# Fitting a helical minibinder to an AMP-binding enzyme domain

The surface this binder covers has two main parts: a pair of strands joined by a short loop, and a neighboring helix rich in arginine. They belong to an AMP-binding enzyme C-terminal domain-containing protein from the Terrabacteria group. Every structure here is a model, and every gain, loss or tie is a computational estimate, with nothing measured.

Target sequence: MAGYRIGPFDVESVLVQHERVVEAAVIGVPDTLRGEVLEAFVVPRPGTPPGEDLVTDLQQLVKRKFAAHAYPRAVHLTDQLPKTPSGKIQRSLLRRQSTQTTGRPQAGPTGETNS

Starting binder, 94 residues: SREEVEEAYRIIRFIDSLLAQLGEDDEDREDVLDFLRLSLYTFLGADSLESQIRVLEAAIRMAEGGDDPIFDEVIPMLKSLLRRVRARLAAEQQ

Predicted structure:
Amino acid sequence: MAGYRIGPFDVESVLVQHERVVEAAVIGVPDTLRGEVLEAFVVPRPGTPPGEDLVTDLQQLVKRKFAAHAYPRAVHLTDQLPKTPSGKIQRSLLRRQSTQTTGRPQAGPTGETNS
Amino acid sequence: SREEVEEAYRIIRFIDSLLAQLGEDDEDREDVLDFLRLSLYTFLGADSLESQIRVLEAAIRMAEGGDDPIFDEVIPMLKSLLRRVRARLAAEQQ
Repeated sequence: MAGYRIGPFDVESVLVQHERVVEAAVIGVPDTLRGEVLEAFVVPRPGTPPGEDLVTDLQQLVKRKFAAHAYPRAVHLTDQLPKTPSGKIQRSLLRRQSTQTTGRPQAGPTGETNS
Repeated sequence: SREEVEEAYRIIRFIDSLLAQLGEDDEDREDVLDFLRLSLYTFLGADSLESQIRVLEAAIRMAEGGDDPIFDEVIPMLKSLLRRVRARLAAEQQ
């Protein structure tokens, strides 16, 4: 397993197997500590209780299936994923949203945290 | 170093030229190129050679994993920059 690369698609494939997940997209974000970290954007099934239980469950599912470096830094629950007119997920928009949501436009030194 | 900064900006400009060539159905290519572009800015903002190396290594893995001819020219550019940074790290550890 040393040197085996787990990419965003591998994590997506595991997340979409969860009974409460309608669809998921996983993006990589460059990171000065790890080189790259993963973030997941998940559309939960309607009627799923709001809160951290699903997020924690998904993170644990990924952790059990993959090495810790594939563990997503964040799991964002969202109502929908951005798509092209042909229906393909626009992961570049998710990456830009991720950097804007954390208040970090780029992976710079530690700075302001979200409030 | 200044040479590495200039090299990073050359790679960014090359990536931007590739992004400008993309059409509506090229989102997989756009995703990888956007990651690579962000990687170069992350490289420029990193505060250690070790962090720079980690960022470039991840960028190269992403580009190679893309398995697409559009990345054929950018991969050696990233590797050249990585070799330069690795050489500087080795020199500083002696």

The binder's second helix lies across the target's Pro30 and presents acidic side chains to the target's Arg95 and Arg96. Its third helix meets the target's loop at Thr32 and Leu33. Each round is compared with the parent, the best design so far.

## The face over the target's Pro30

Round 1 gives the binder leucine in place of Glu27, glutamine in place of Leu38 and leucine in place of Tyr41. Predicted binding is much weaker, and the model cannot place the binder reliably. Of the three original residues, only Leu38 has substantial contacts, with the target's Pro30 and Arg95. Glutamine may suit that spot poorly, but its effect cannot be separated from the others.

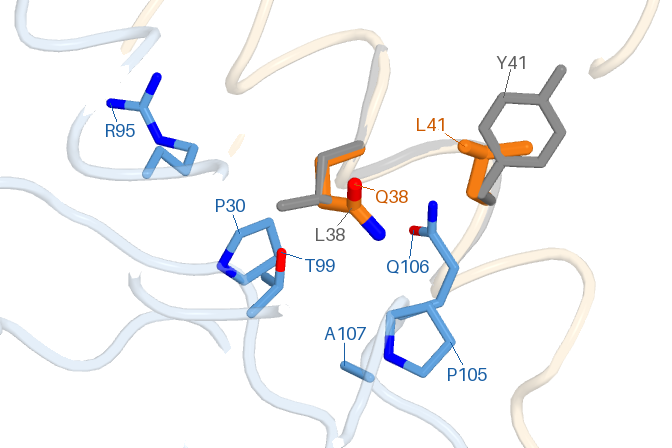
Gln38 and Leu41, overlaid on the parent's pose near the target's Pro30, Arg95 and Ala107, with old side chains gray, new ones orange and target residues blue. In every panel, a dashed line is a polar contact in that particular model; the text counts only contacts that most of the models share.

Round 2 puts tyrosine in place of both Phe35 and Met62. The pair is computed to be favorable, and this becomes the parent. Tyr35 keeps the phenylalanine's contacts with the target's Gly28, Val29, Pro30, Glu36 and Arg95. Where Met62 only grazed the target's Glu36, Tyr62 hydrogen bonds to the target's Arg95. Tyrosine offers both a broad ring and a polar tip, which plausibly suits this partly charged patch, though either replacement could be responsible.

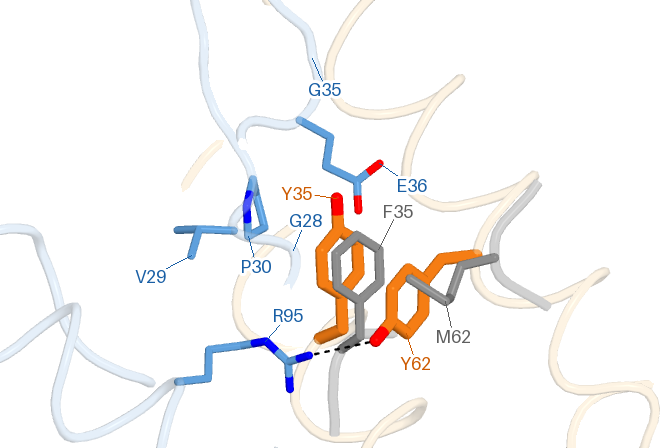
Tyrosines at binder positions 35 and 62, with the target's Pro30, Glu36 and Arg95.

Round 3 tries asparagine in place of both Leu38 and Ala58. By the model, this variant is far less likely to bind, and no dependable pose emerges. In the parent, Leu38 touches the target's Pro30, Arg95 and Thr99, while Ala58 rests against the target's Gly35. A small side chain facing a glycine allows a close approach, which asparagine might obstruct.

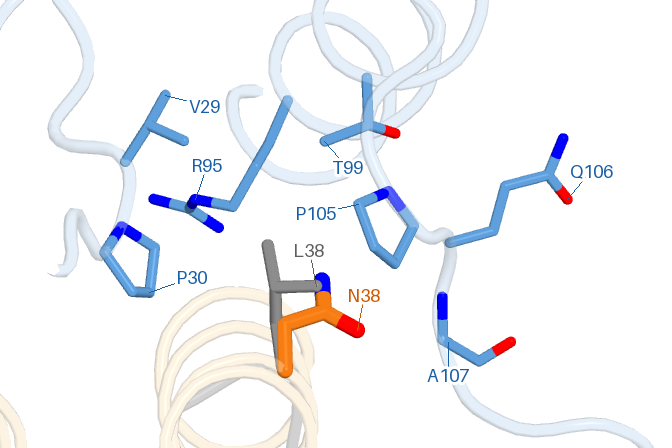
Asn38 overlaid on the parent's pose, near the target's Pro30, Arg95 and Thr99.

## The ends and flanks of the binder's helices

In round 4, the binder gets aspartate in place of Glu27, glutamate in place of Tyr41 and glycine in place of Ala46. Predicted binding is about the same, so the parent stays. Glu27 hydrogen bonded to the target's Arg91 backbone and Ser92; the shorter Asp27 forms a salt bridge with the target's Lys88 instead. Glu41 gives up the ring's contacts with the target's Ala107 and Gly108, and position 46 remains marginal. The gains and losses may cancel.

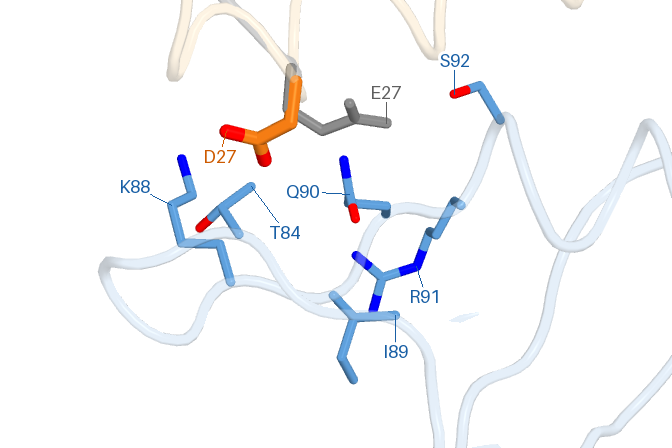
Aspartate in place of Glu27, beside the target's Lys88, Arg91 and Ser92.

Round 5 brings glycine in place of Glu27, lysine in place of Arg37 and tyrosine in place of Arg61. The set is computed to be neutral and is not kept. Position 27 loses its hydrogen bonds, and position 37 loses touch with the target's Ala107. Meanwhile, Tyr61 lies against the target's Arg5, removing a close pairing of positive charges. Glu27's bonds appear dispensable, at least in this combination.

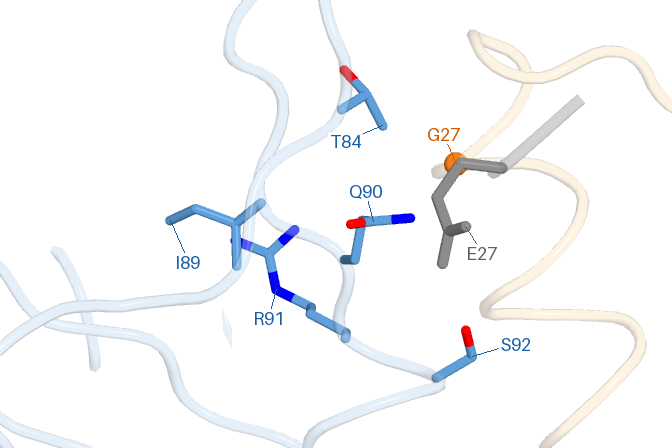
Glycine in place of Glu27, near the target's Thr84, Arg91 and Ser92.

Round 6 combines asparagine in place of Leu38 with tryptophan in place of Arg61. Predicted binding is weaker. Asn38 keeps the contact with the target's Pro30 but loses those with Arg95 and Thr99, while Trp61 leans on the target's Arg5. Removing the like charge is not enough here. Since a pose survives with Asn38, the other replacement in round 3, Asn58, probably contributed to that larger drop.

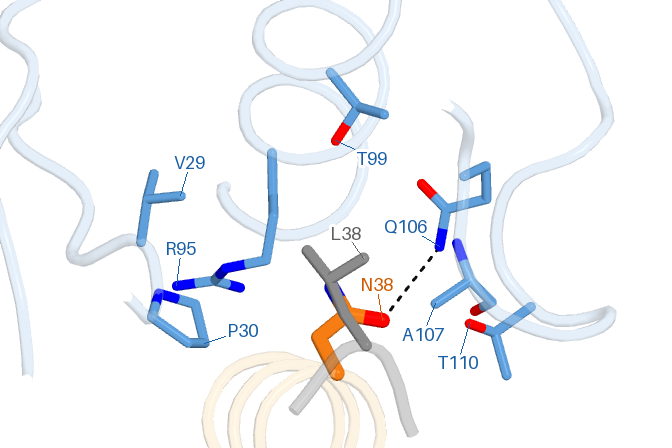
Asparagine in place of Leu38, with the target's Pro30, Arg95 and Thr99.

## Along the target's helix and strand loop

Round 7 introduces glycine in place of Asp34, tryptophan in place of Ser39 and glutamate in place of Arg54. The combination is computed to be highly unfavorable, leaving the binder's position uncertain. In the parent, Asp34 forms salt bridges with the target's Arg95 and Arg96, and Ser39 sits against the target's Pro30. Arg54 hydrogen bonds to the target's backbone at Thr32 and Leu33. Lost charge pairing, crowding and lost hydrogen bonds are all plausible causes.

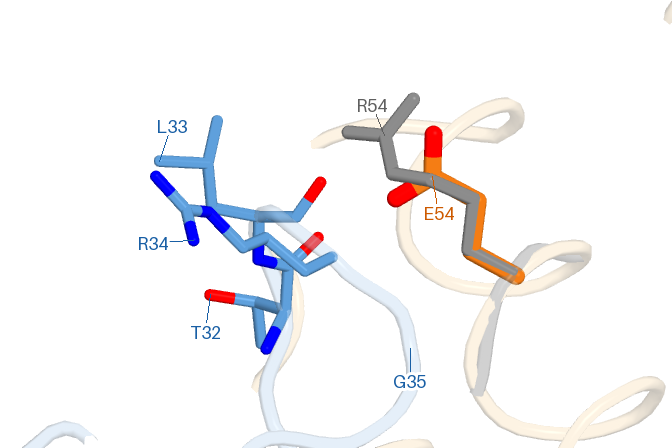
Glu54 overlaid on the parent's pose, by the target's Thr32, Leu33 and Arg34.

Round 8 uses lysine in place of Glu27, leucine in place of Arg37 and aspartate in place of Ser39. Predicted binding is far weaker, with no trustworthy complex. Lysine would bring positive charge toward the target's Lys88 and Arg91, and aspartate would press a charge against the target's nonpolar Pro30. Either might cost more than disturbing Arg37's contact with the target's Ala107.

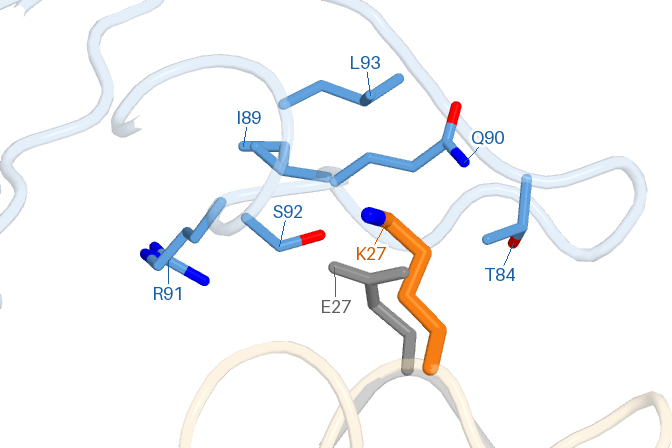
Lys27 overlaid on the parent's pose, near the target's Gln90, Arg91 and Ser92.

For round 9, the replacements are methionine in place of Glu30, isoleucine in place of Tyr41 and glutamate in place of Ala46. The model finds this binder much less likely to bind and settles on no clear arrangement. Methionine cannot reproduce Glu30's salt bridge with the target's Arg96. Tyr41's contacts with the target's Ala107 and Gly108 are also at stake, though round 4 managed without them, and Ala46 only brushes the target's Thr32.

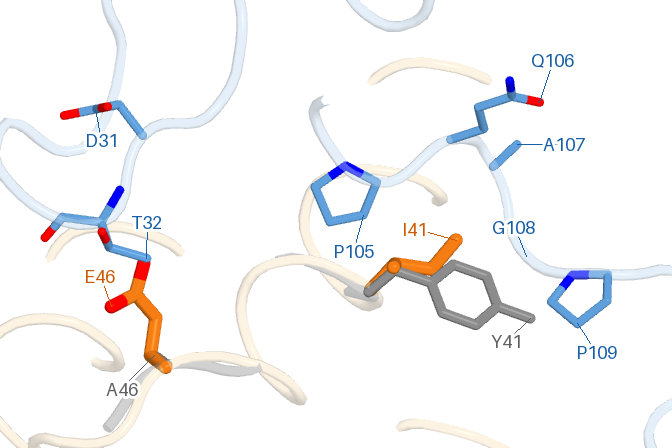
Ile41 and Glu46 overlaid on the parent's pose, with the target's Thr32, Ala107 and Gly108.

Round 10 has tyrosine in place of Glu27 and serine in place of Asp31. Together they are computed to be unfavorable. Tyr27 touches the target's Thr84 and Gln90 but makes none of the glutamate's hydrogen bonds. Ser31 keeps a backbone hydrogen bond to the target's Arg95 and loses the salt bridge, a likely cost beside such a positive helix.

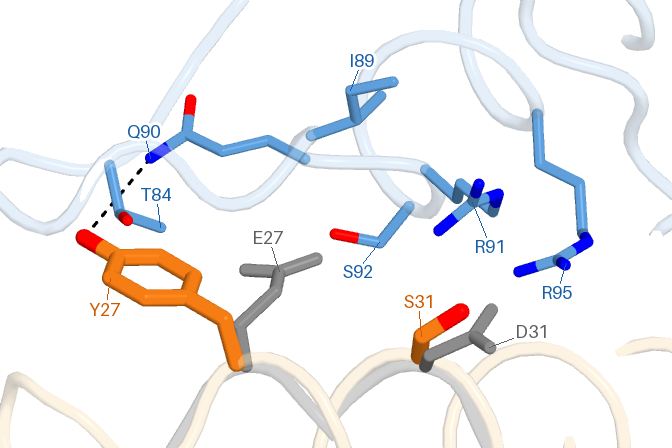
Tyr27 and Ser31 in the binder, with the target's Thr84, Gln90 and Arg95.

Round 11 again puts tyrosine in place of Glu27, now with aspartate in place of Tyr35. Predicted binding is much weaker, and the pose becomes unreliable. Tyr27 allowed a pose in the previous round, so suspicion falls on Asp35. It removes the ring that spans the target's strands and adds a negative charge near the target's Glu36.

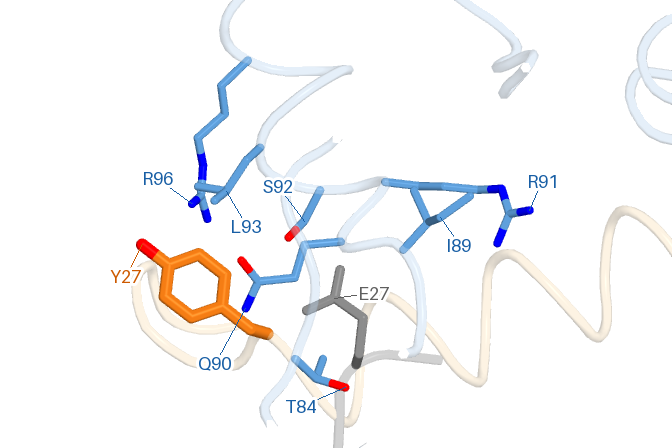
Tyrosine in place of Glu27, near the target's Thr84, Gln90 and Arg91.

## Behind the interface and around its rim

Round 12 places glutamate at the binder's Asp47, in a loop, and isoleucine at Val74, in the fourth helix. By the model, the result is more likely to bind, and it becomes the parent. Neither position touches the target consistently, before or after, so the contacts do not explain the gain.

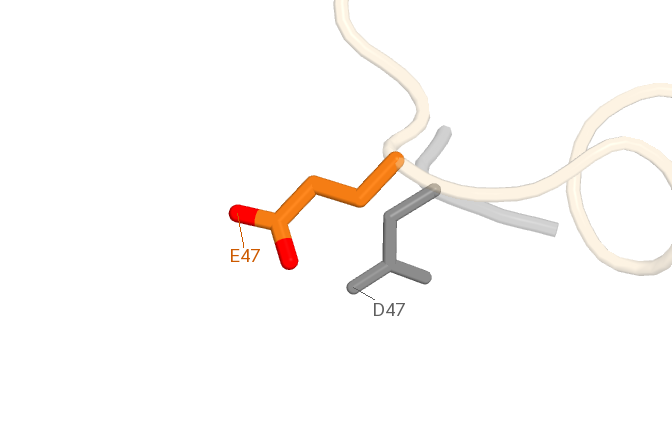
Glutamate in place of the binder's Asp47, with no target residue close enough to be drawn.

Round 13 tries threonine in place of Glu30 and isoleucine in place of Leu38. Predicted binding is weaker. Thr30 has only a faint version of the glutamate's contact with the target's Ser92, while Ile38 still reaches the target's Pro30 and Arg95. Nearby, the binder's Asp34 loses its salt bridge with that arginine. Both new side chains branch close to the backbone, which may sit awkwardly in a helix.

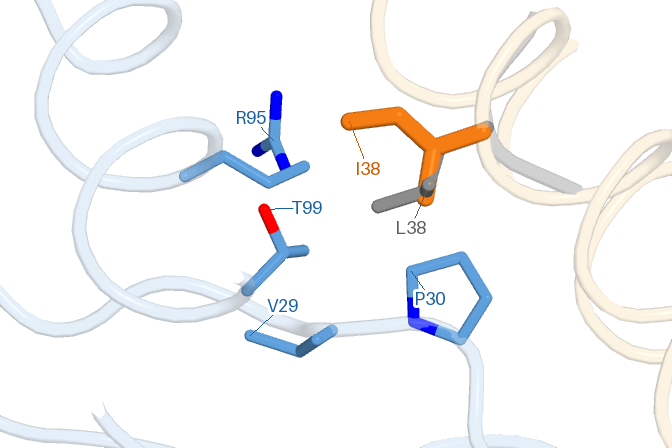
Isoleucine in place of Leu38, with the target's Pro30, Arg95 and Thr99.

Round 14 brings alanine in place of Glu27, serine in place of Leu38 and arginine in place of Gly65. The trio is computed to be favorable and is carried forward as the parent. Gly65 had no lasting contact, whereas Arg65 forms a salt bridge with the target's Glu36. Ala27 gives up its hydrogen bonds, and Ser38 touches only the target's Pro30. The new charge pair is an appealing explanation, though it is not tested alone. Leucine at 38 is evidently not essential.

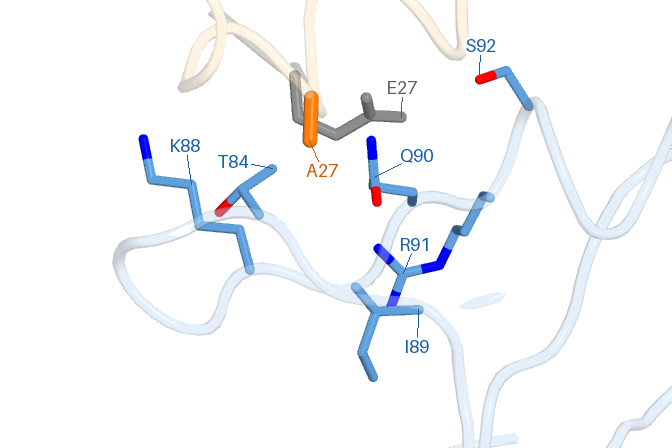
Alanine in place of Glu27, near the target's Thr84, Lys88 and Gln90.

## The binder's tyrosines and acidic edge

In round 15, the binder takes valine in place of Ala27, arginine in place of Tyr35 and threonine in place of Tyr41. It is far less likely to bind, by the model, which finds no convincing pose. Ala27 contributes little contact, and Tyr41 meets only the target's Ala107. Arg35 is the likeliest culprit, since it removes the central ring and sets a positive charge beside the target's Arg95.

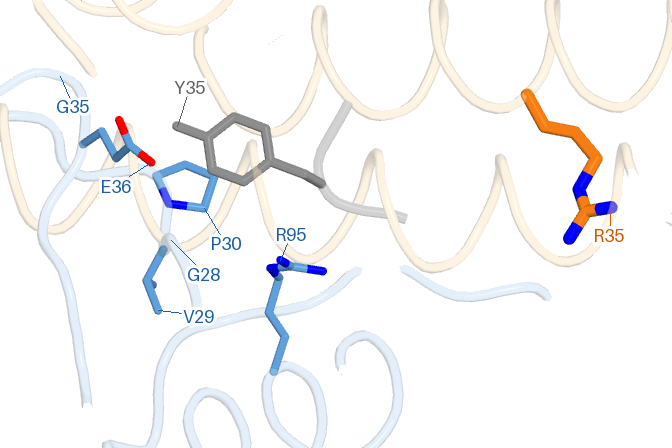
Arg35 overlaid on the parent's pose, among the target's Pro30, Glu36 and Arg95.

Round 16 tests leucine in place of Ile11, alanine in place of Ser51 and isoleucine in place of Tyr62. These are computed to be strongly unfavorable, with the docking left unresolved. Ile11 lies away from the interface, but the other replacements each remove a hydroxyl. Ser51 hydrogen bonds to the backbone of the target's Thr32, and Tyr62 to the target's Arg95, so either loss could matter.

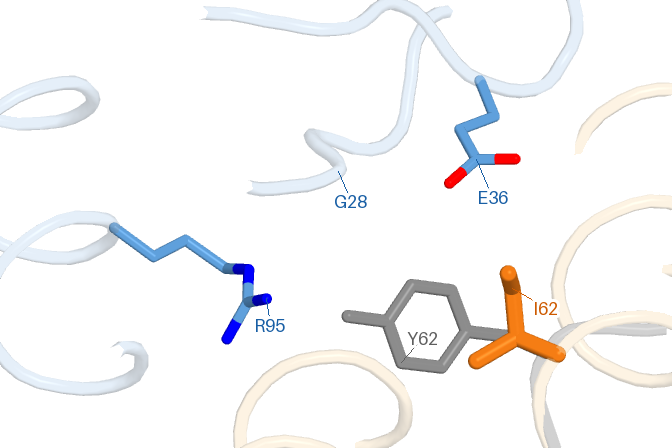
Ile62 overlaid on the parent's pose, near the target's Gly28, Glu36 and Arg95.

Round 17 puts glutamine in place of Glu24, serine in place of Asp28 and aspartate in place of Glu30. Predicted binding is much weaker, and no pose is credible. The original residues make modest contacts with the target's Pro85, Arg91 and Ser92, respectively, which hardly explain so large a drop. Reduced negative charge facing a positive surface may contribute.

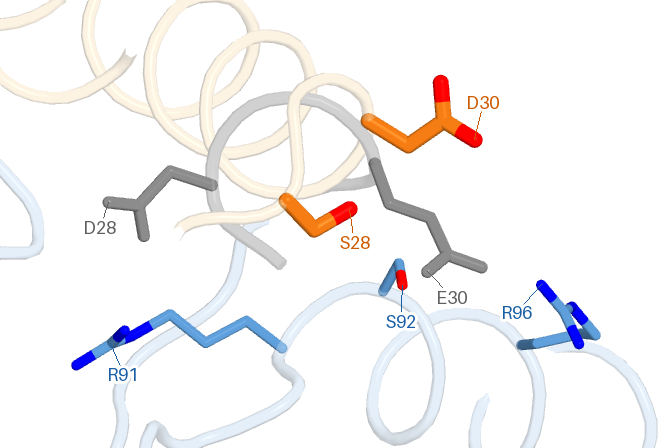
Ser28 and Asp30 in the binder, with the target's Arg91, Ser92 and Arg96.

## The whole interface

The best design comes from round 14 and carries Ala27, Tyr35, Ser38, Glu47, Tyr62, Arg65 and Ile74. Its predicted binding is far stronger than the starting binder's, and the model is confident in its interface.

Final sequence: SREEVEEAYRIIRFIDSLLAQLGEDDADREDVLDYLRSSLYTFLGAESLESQIRVLEAAIRYAERGDDPIFDEIIPMLKSLLRRVRARLAAEQQ

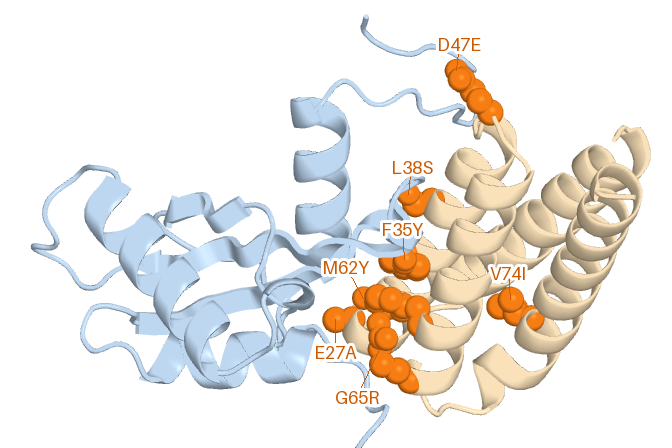
The final complex, with the target pale blue, the binder pale orange and side chains that differ from the start as orange spheres.

Most positions change only in combination, so individual preferences are inferences. The predictions favor an aromatic ring at binder position 35, over the target's strands, and the acids Asp31 and Asp34 facing the target's arginine-rich helix. They also favor the binder's Tyr62 reaching the target's Arg95, and its Arg65 pairing with the target's Glu36. At the target's Thr32 and Leu33 loop, the binder's Ser51 and Arg54 supply hydrogen bonds to the backbone.

Small side chains suit binder positions 39 and 58, and are tolerated at 27 and 38. The predictions argue against a charge at binder position 35, bulk or charge at 39, bulky or positive residues at 27, and stripping acids from the edge that faces the target's arginines.